# Redesigning a minibinder against a SiaB family protein kinase, swap by swap

## The starting design and how it sits

The target is a SiaB family protein kinase from Erwiniaceae, possibly one domain of the full protein. The binder is a 71-residue minibinder: one strand followed by three helices.

Target sequence: MVKLFLENHEQSQKVRRRLFSSFVEIAQNILRYSQDSRALSHNDQLYRFGSLSLRYDGGRYYLESANLVGSDASVQLRGDLDSLRVMNADEIKQAYRSRLRAESPVWSKGANIGLLTLARDVSEPLEYCFQPLEASELSAFWLKATICHD

Starting binder sequence: QNAIFYITIGGNPGQSLLDSEEIEEAEELFDRAQTNPELRKEVIKKVEEDFKNPKFTLISFIYLFLLFLLD

Folding the sequences together gives this model.
């Protein structure tokens, strides 16, 4: 019983750590790419906005985000995410290590280290969607990171 | 499906984005706060101060999530 309790506590700590790290990276992504800009009531500076939520269902934690992106950001994000989608876990780990050492593969020159960190930490491949908005160059960008106990 | 945590993130990217050192510091704080209730109290105090004054940044949202995960 004591041994089982300690193992469960360790797994819970690992999940919380991954959730924390994933939240940081997703929040950075929103601020970097969002085209949902508004002035706050007290000043004229434009702020970039997006939503971020955590759900729990069936043993899985889902961190989900949504924000508007323009065409340049859409091309960049889709390219990065499409590249990650075709990589297995070992390839993602190697890409992450190479990026940290500044010995990056060609595709990762100037690549977003945040998306690599996120892809390394999720338990299932990152899910994403770009939905173009009618009569606009904006798209709704959706991202879902799934994390679960081992 | 109802979220167990939901937030609207907002900020000026030039003033709000964290560099790699700041991210490492936030992650170290998370690790330390897991076993240190006194440190959690300090984080609560910082969050309360941040949201009294409209100078909150990405780090304020990160601390809020930290407290949620450790509660």
């Amino acid at each position: 019983m004591v041994k089982l309790f300690l193992e469960n506590h360790e797994q819970s700590q690992k999940v919380r750590r991954r959730l924390f790290s994933s939240f940081v990276e997703i929040a950075q992504n929103i601020l970097r790419y969002s085209q949902d800009s508004r002035a706050l009531s007290h000043n004229d500076q434009l702020y970039r906005f997006g939503s971020l939520s955590l759900r729990y269902d069936g043993g899985r934690y889902y961190l989900e985000s949504a924000n508007l992106v323009g065409s340049d950001a859409s091309v960049q994000l889709r390219g990065d995410l499409d590249s990650l989608r075709v990589m297995n876990a070992d390839e993602i780990k190697q890409a992450y290590r190479s990026r940290l050492r500044a010995e990056s593969p060609v595709w990762s020159k100037g690549a977003n280290i945040g998306l690599l960190t996120l892809a390394r930490d999720v338990s299932e491949p990152l899910e994403y969607c770009f939905q173009p908005l009618e009569a606009s160059e904006l798209s709704a960008f959706w991202l879902k990171a799934t994390i679960c106990h081992d | 499906q109802n979220a167990i945590f939901y937030i609207t993130i907002g900020g000026n990217p030039g003033q709000s984005l964290l560099d790699s050192e700041e991210i490492e510091e936030a992650e170290e704080l998370f690790d330390r706060a897991q076993t240190n209730p006194e440190l959690r109290k300090e984080v609560i105090k910082k969050v309360e101060e941040d949201f009294k004054n409209p100078k909150f940044t990405l780090i304020s949202f990160i601390y809020l999530f930290l407290l949620f995960l450790l509660d």

In the starting model, the binder's strand ran alongside a target strand. The backbones of binder I4, F5, I7, I9 and G11 were hydrogen-bonded to the target's L54, L52, G50 and R48. Beyond the strand, the binder's L17 and L18 reached target Q28, in a target helix that also presents L31.

Helices 1 and 3 of the binder covered the rest of the target's helical face. Binder F30, I62, F65, L66 and L69 all lay against target F20, a greasy residue at the center of this surface. Around it was a positively charged rim: binder E27 and D31 both formed salt bridges with target R17.

Every structure and binding effect described here was calculated, and none was measured at the bench. Whether any of these designs really binds is unknown.

## I4R, I7V and G10P

This mutant carried three swaps in the binder's strand, and it was predicted to bind far worse, so the starting design remained the parent. In the parent, I4 and I7 each paired backbone to backbone with the target, at L54 and L52, while their side chains met L54 and F23. G10 made only slight contact with the target. The mutant was not placed reliably against the target, so its new contacts can't be read. One plausible factor is I4R, which put a positive charge where a greasy side chain had met target L54, but the three swaps were not separated.

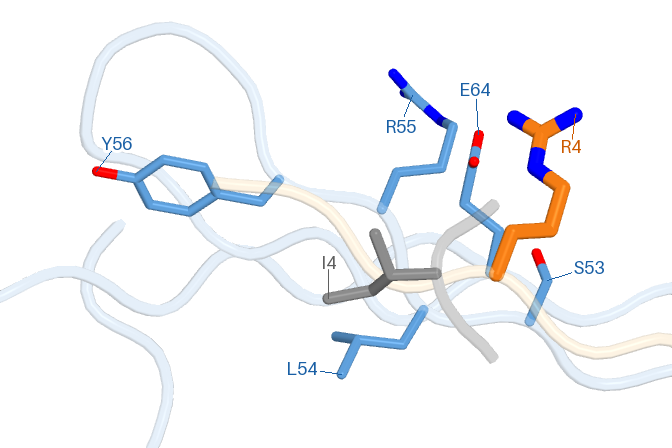
I4R, laid onto the earlier design's pose, with target residues L54 and R55 among those drawn; the old side chain is gray, the new one orange and the target's residues blue. These views use one predicted model apiece and draw its polar contacts as dashes; the text goes by what most predictions agree on, which may be fewer bonds.

## T8I, G11I and N12P

Three more strand swaps were computed to be favorable together, and this mutant became the new parent. T8 had only grazed the target's F49 and G50; I8 lay against S51. I11 kept the backbone hydrogen bond to target R48 that G11 had made, and added side-chain contact with L31. P12 held on to Y47, the residue N12 had touched. Nearby, binder Q15 also reached L31, although I7 lost F23 and I9 lost L31. The likely reason is the extra greasy surface at positions 8 and 11, though no single swap can take the credit.

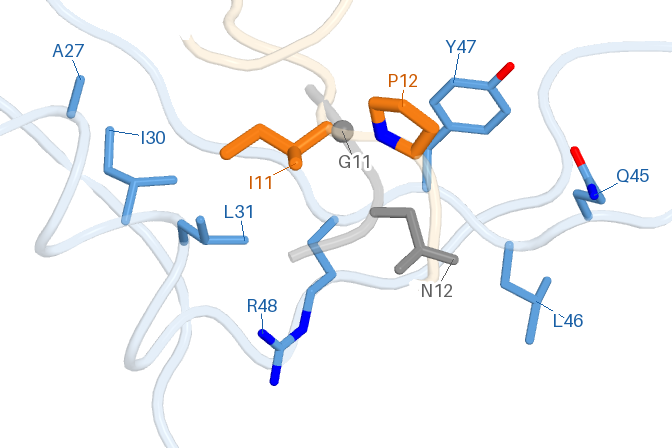
G11I and N12P, with target residues L31, Y47 and R48 among those drawn.

## F30D, L70T and D71Q

By the score, this mutant was greatly inferior, and the parent stayed. F30, in helix 1 of the binder, had rested against the target's R16, R17 and F20. L70 only brushed R16, and D71 had no steady contact. An aspartate beside two arginines sounds attractive, but the mutant had no dependable placement, so no new salt bridge can be claimed. F30D also removed the aromatic surface facing target F20, which may have cost more than the charge could return.

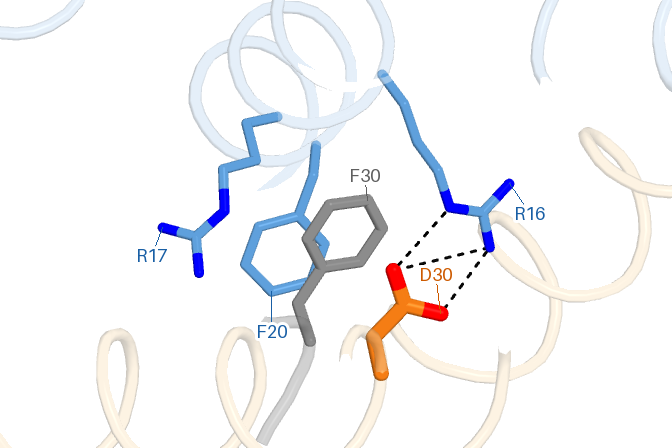
F30D, with target residues R16, R17 and F20.

## L17V, F30Y and F68I

This combination was predicted to bind far worse than the parent, which was kept. Y30 preserved all of F30's contacts with target R16, R17 and F20, so the contacts give no reason to blame that swap. V17 still met L31 and R32 but no longer reached Q28, as L17 had. In helix 3, F68 had covered target L54, whereas I68 turned up against V2 instead. Binder F5, I7 and I9 gained contacts with L54 or F23, yet the score fell. The smaller side chains at 17 and 68 may have covered less of the target.

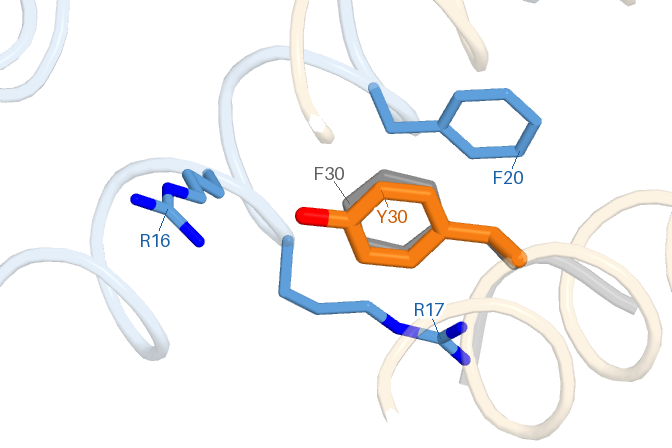
F30Y, with target residues R16, R17 and F20.

## L69F and D71R

Two swaps at the end of the binder were computed to be strongly unfavorable, and the parent was unchanged. L69 had sat against target L19 and F20, while D71 made no steady contact. The mutant's position on the target was too uncertain to read. Phenylalanine is as greasy as leucine, so lost greasiness is not the explanation; its bulkier ring may have fitted poorly, but D71R changed at the same time.

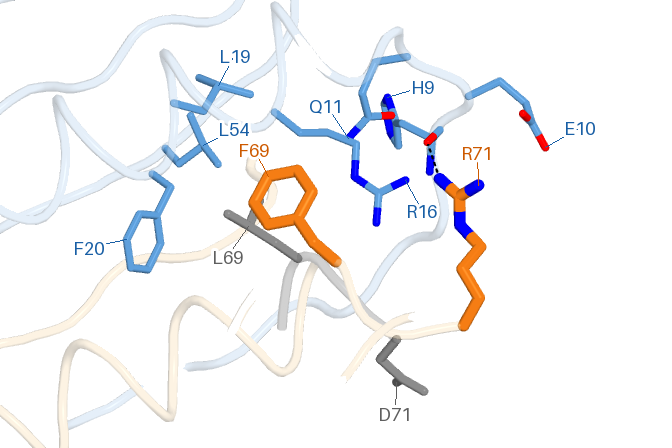
L69F and D71R, with target residues R16, L19 and F20 among those drawn.

## S16P, L17E and F65H

The parent also survived this mutant, which was far inferior by the score. L17 had lain against the target's Q28, L31 and R32, and F65 against L19, F20 and F23; S16 had only skimmed L31. Again the model gave no trustworthy placement. L17E and F65H both put more polar side chains where greasy ones had covered greasy target residues, a probable penalty. Having R32 close to E17 was evidently not enough to rescue the combination.

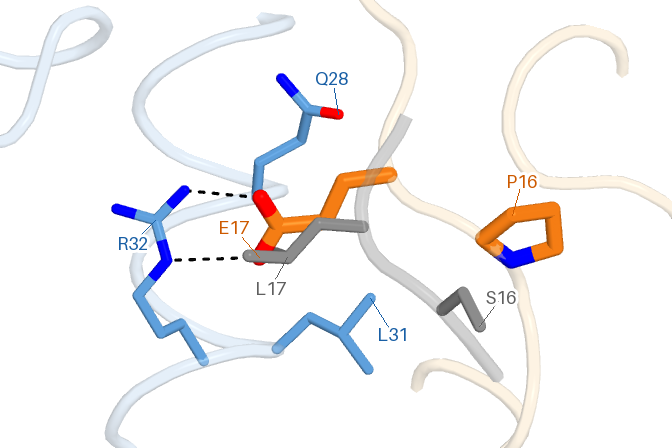
L17E and S16P, with target residues Q28, L31 and R32.

## F5M, L69M and D71I

This mutant was predicted to bind far worse, leaving the parent in place. M5 kept the backbone pairing with target L54 and even added side-chain contact there. M69 stayed near L19 and picked up R16, including a backbone hydrogen bond to it, but let go of F20. Position 71 remained without steady contact. Binder I7 regained F23, and D31 gained a hydrogen bond to Q13. The lost contact with F20 may have mattered, but the contacts don't clearly account for so large a drop.

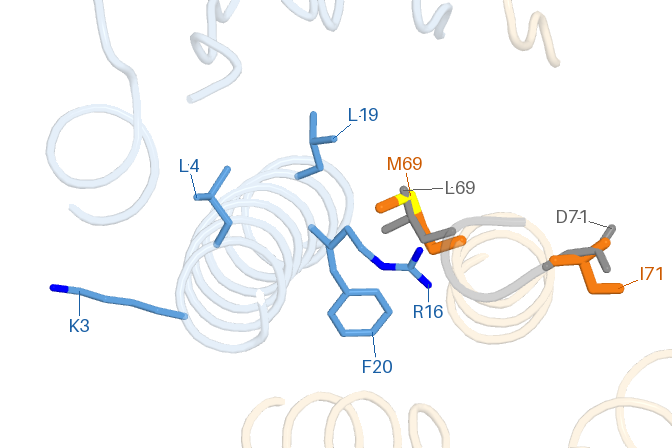
L69M and D71I, with target residues R16, L19 and F20 among those drawn.

## I4N, L17M and F56M

The verdict here was a plain loss: the mutant was predicted to bind worse, and the parent was retained. M17 kept all of L17's contacts with the target's Q28, L31 and R32. I4, by contrast, had paired with target L54 through its backbone and covered it with its side chain, while N4 merely grazed L54 and R55. F56 had rested on Y47, and M56 had no steady contact. Replacing greasy I4 with a polar side chain probably suited L54 poorly, though F56M could have contributed as well.

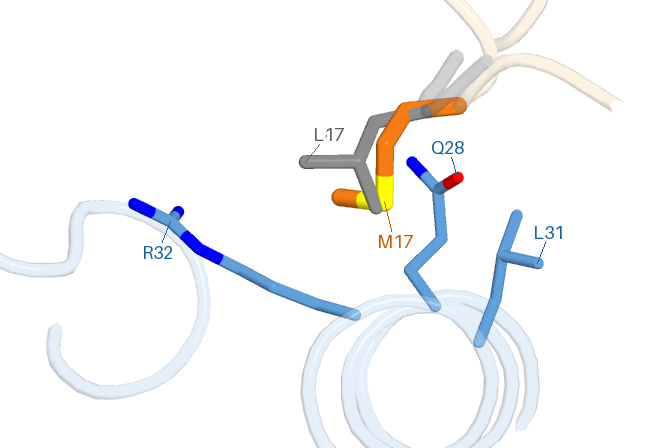
L17M, with target residues Q28, L31 and R32.

## L17F, L18E and L58Y

Together these swaps were computed to be highly unfavorable, so nothing was carried forward. All three parent leucines faced the same stretch of target helix: L17 met Q28, L31 and R32, L18 met Q28, and L58 met A27 and Q28. L18 also made a hydrogen bond to Q28 through its own backbone. No reliable arrangement emerged for the mutant. Larger rings at 17 and 58 may have crowded this region, while E18 added a charge; the trial can't tell these effects apart.

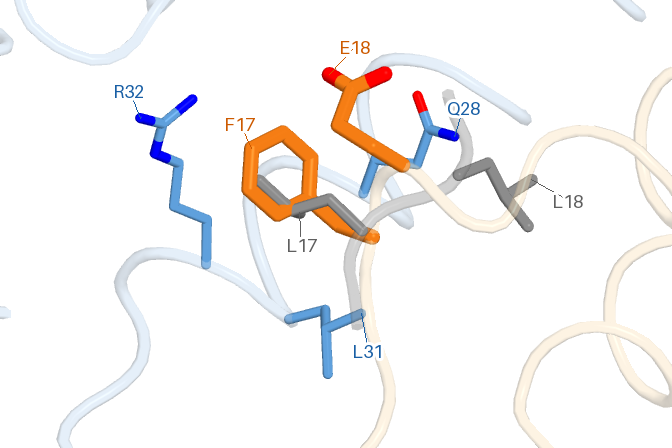
L17F and L18E, with target residues Q28, L31 and R32.

## N2Y, P12F and F68L

This mutant was much inferior by the score, and the parent stood. N2 had lightly touched target L54, R55 and Y56, P12 had rested on Y47, and F68 had covered L54. With the mutant not settled in any dependable position, the contacts don't explain the result. P12F and F68L both kept greasy character, so polarity alone is no answer.

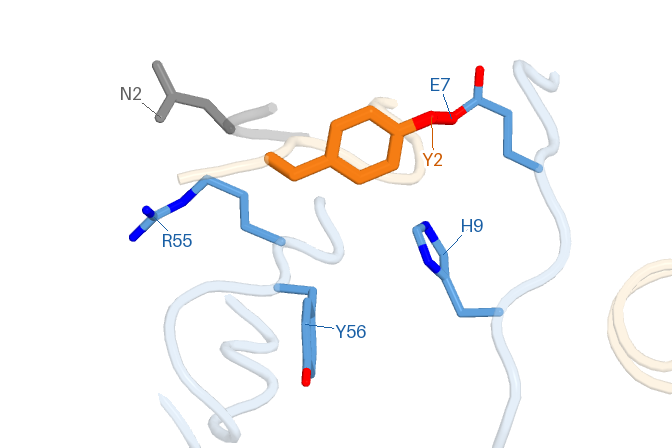
N2Y, with target residues R55 and Y56 among those drawn.

## Q1S and P13E

Compared with the parent, this mutant was predicted to bind better, and it took over as the parent. P13 had only lain against target Q45. E13 formed a salt bridge with R48, paired backbone to backbone with L46, and made a backbone hydrogen bond to Q45. S1 just grazed Y56. Elsewhere, binder Q34 gained a hydrogen bond to Q13, while E27 and D31 lost side-chain packing against R17. The negative charge of E13 opposite R48 is the likeliest benefit, although Q1S came with it.

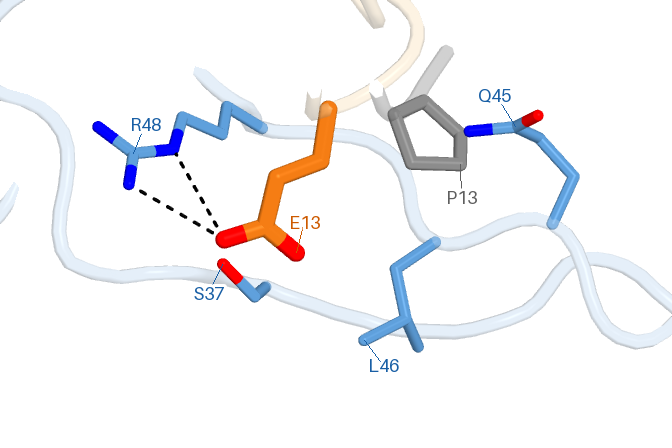
P13E, with target residues S37, Q45, L46 and R48.

## P12H, A26W and F65L

This one was predicted to bind far worse, and the parent was kept. H12 retained contact with target Q45 and Y47 and added a hydrogen bond to Q45. W26 still met F20, as A26 had. F65 was different: it had covered L19, F20, F23 and L54, and L65 held none of them steadily. The smaller, non-aromatic side chain probably left that greasy patch less well filled, but the other two swaps were not tested apart from it.

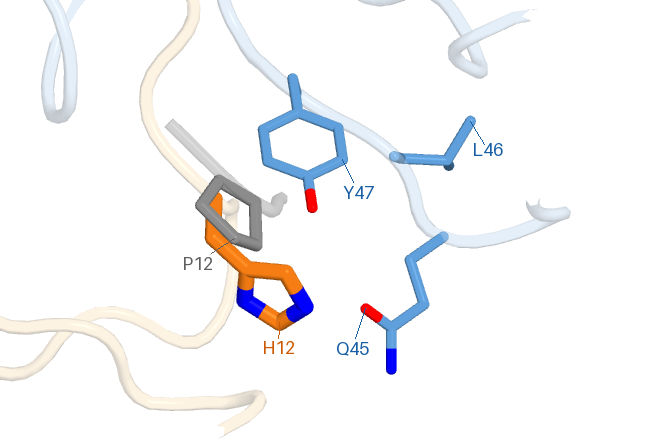
P12H, with target residues Q45, L46 and Y47.

## I4R, Q34E and L70Y

I4R returned here in new company, and the mutant was computed to be strongly unfavorable; the parent did not change. R4 grazed target L54 and R55, where I4 had lightly touched L54 alone. E34 kept the hydrogen bond to Q13 and gained a salt bridge with R16, and Y70 brushed R16. Binder A3 gained a backbone pairing with Y56, while E27 lost its hydrogen bond to S21. The positive charge of R4 near R55 may have been unwelcome.

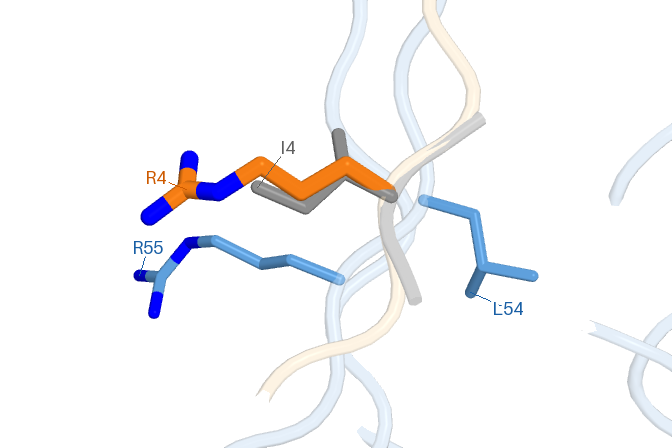
I4R, with target residues L54 and R55.

## S1W, L18N and I23M

By the score, this mutant was far inferior to the parent, which remained. W1 found target R55, and M23 lay more firmly against V24 than I23 had. N18, however, lost both the backbone hydrogen bond to Q28 and the contact L18's side chain had made there. Binder I8 lost S51, and I9 exchanged F23 and L52 for A27 and I30. Losing L18's hold on Q28 is a reasonable suspect, since asparagine also offers less greasy surface.

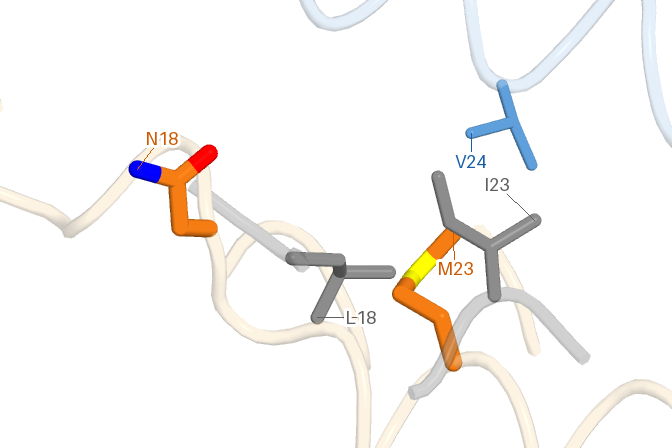
I23M and L18N, with the old binder laid onto the new pose and target residue V24 drawn.

## V43I and L58Q

The pair was predicted to bind worse, a plain loss, and the parent held. Position 43, in helix 2, had no steady contact with the target before or after. Q58 kept Q28 but lost A27, which L58 had also covered, and binder Q34 lost its hydrogen bond to Q13. Swapping a greasy side chain for a polar one beside A27 probably hurt, though V43I was not ruled out.

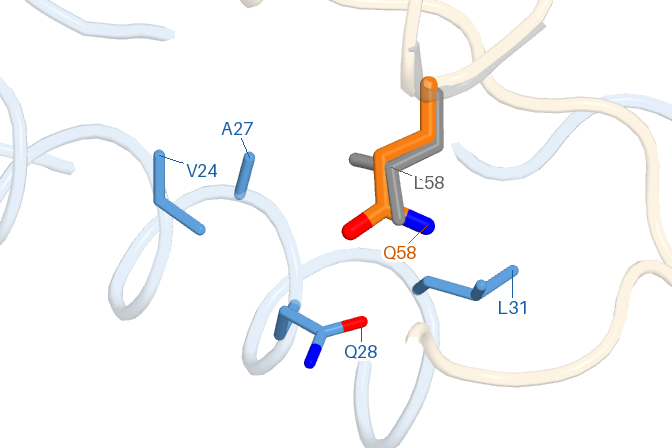
L58Q, with target residues A27, Q28 and L31 among those drawn.

## G10K, G14D and Q34E

This mutant was superior by the score and became the parent. K10 lay against target Y47 and F49, which G10 had only grazed. D14 lightly touched Q45. E34 exchanged the hydrogen bond to Q13 for packing against it and again formed a salt bridge with R16. Binder I8 gained F49 and I9 gained I30, although I9 lost F23 and E13 lost its backbone hydrogen bond to Q45. K10's longer side chain and E34's charge both offer plausible reasons, but their shares are unknown.

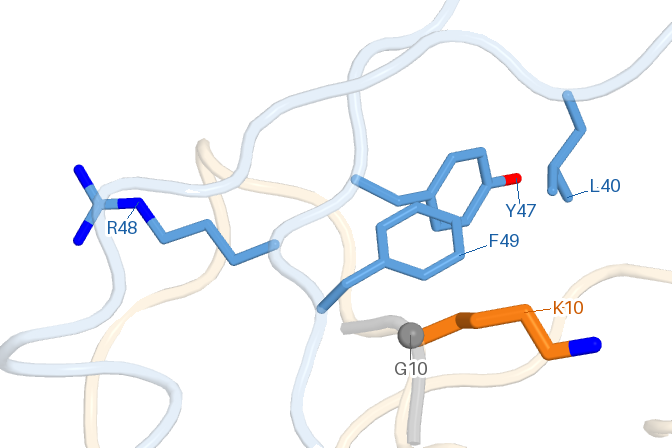
G10K, with target residues Y47 and F49 among those drawn.

## The final design

The last parent was the best of the run, and it was predicted to bind far better than the starting design. It carried Q1S, T8I, G10K, G11I, N12P, P13E, G14D and Q34E.

Final binder sequence: SNAIFYIIIKIPEDQSLLDSEEIEEAEELFDRAETNPELRKEVIKKVEEDFKNPKFTLISFIYLFLLFLLD

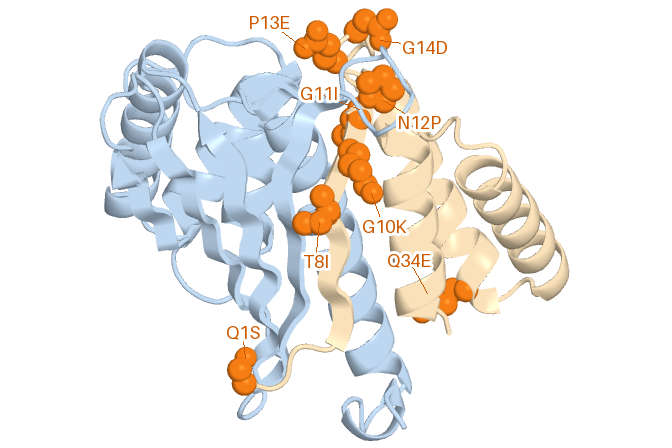
The whole final complex, with the target pale blue, the binder pale orange and the side chains that differ from the start shown as orange spheres.

## What this target wants from a binder

The predictions favor a binder strand that pairs with the target from R48 to L54 and carries greasy side chains where they can reach it. Isoleucines at 8 and 11 arrived in a favorable set. At position 4, arginine twice and asparagine once appeared in losing sets, so isoleucine looks the safer choice beside L54.

The target's helical face, centered on F20 with L19, F23, V24, A27 and L31 around it, calls for well-fitted greasy side chains. Binder L17, L18, F30, L58, F65, F68 and L69 carry much of this contact, and every mutant that altered any of them scored worse. Polar or charged replacements are best avoided there, but greasiness alone is not enough: L17M and F30Y kept their contacts and still sat in losing sets, so the fault may lie with their companions.

Charge seems to belong at the rim. E27 and D31 face R17, E13 suits R48, and E34 can meet R16, although Q34E appeared in both a losing and a winning set. Near Y47, proline at 12 served well, while phenylalanine and histidine came only in losing sets. At position 10, lysine came in a winning set and proline in a losing one. Because nearly all these swaps were tested in groups, each lesson is a lead to test singly, not a settled rule.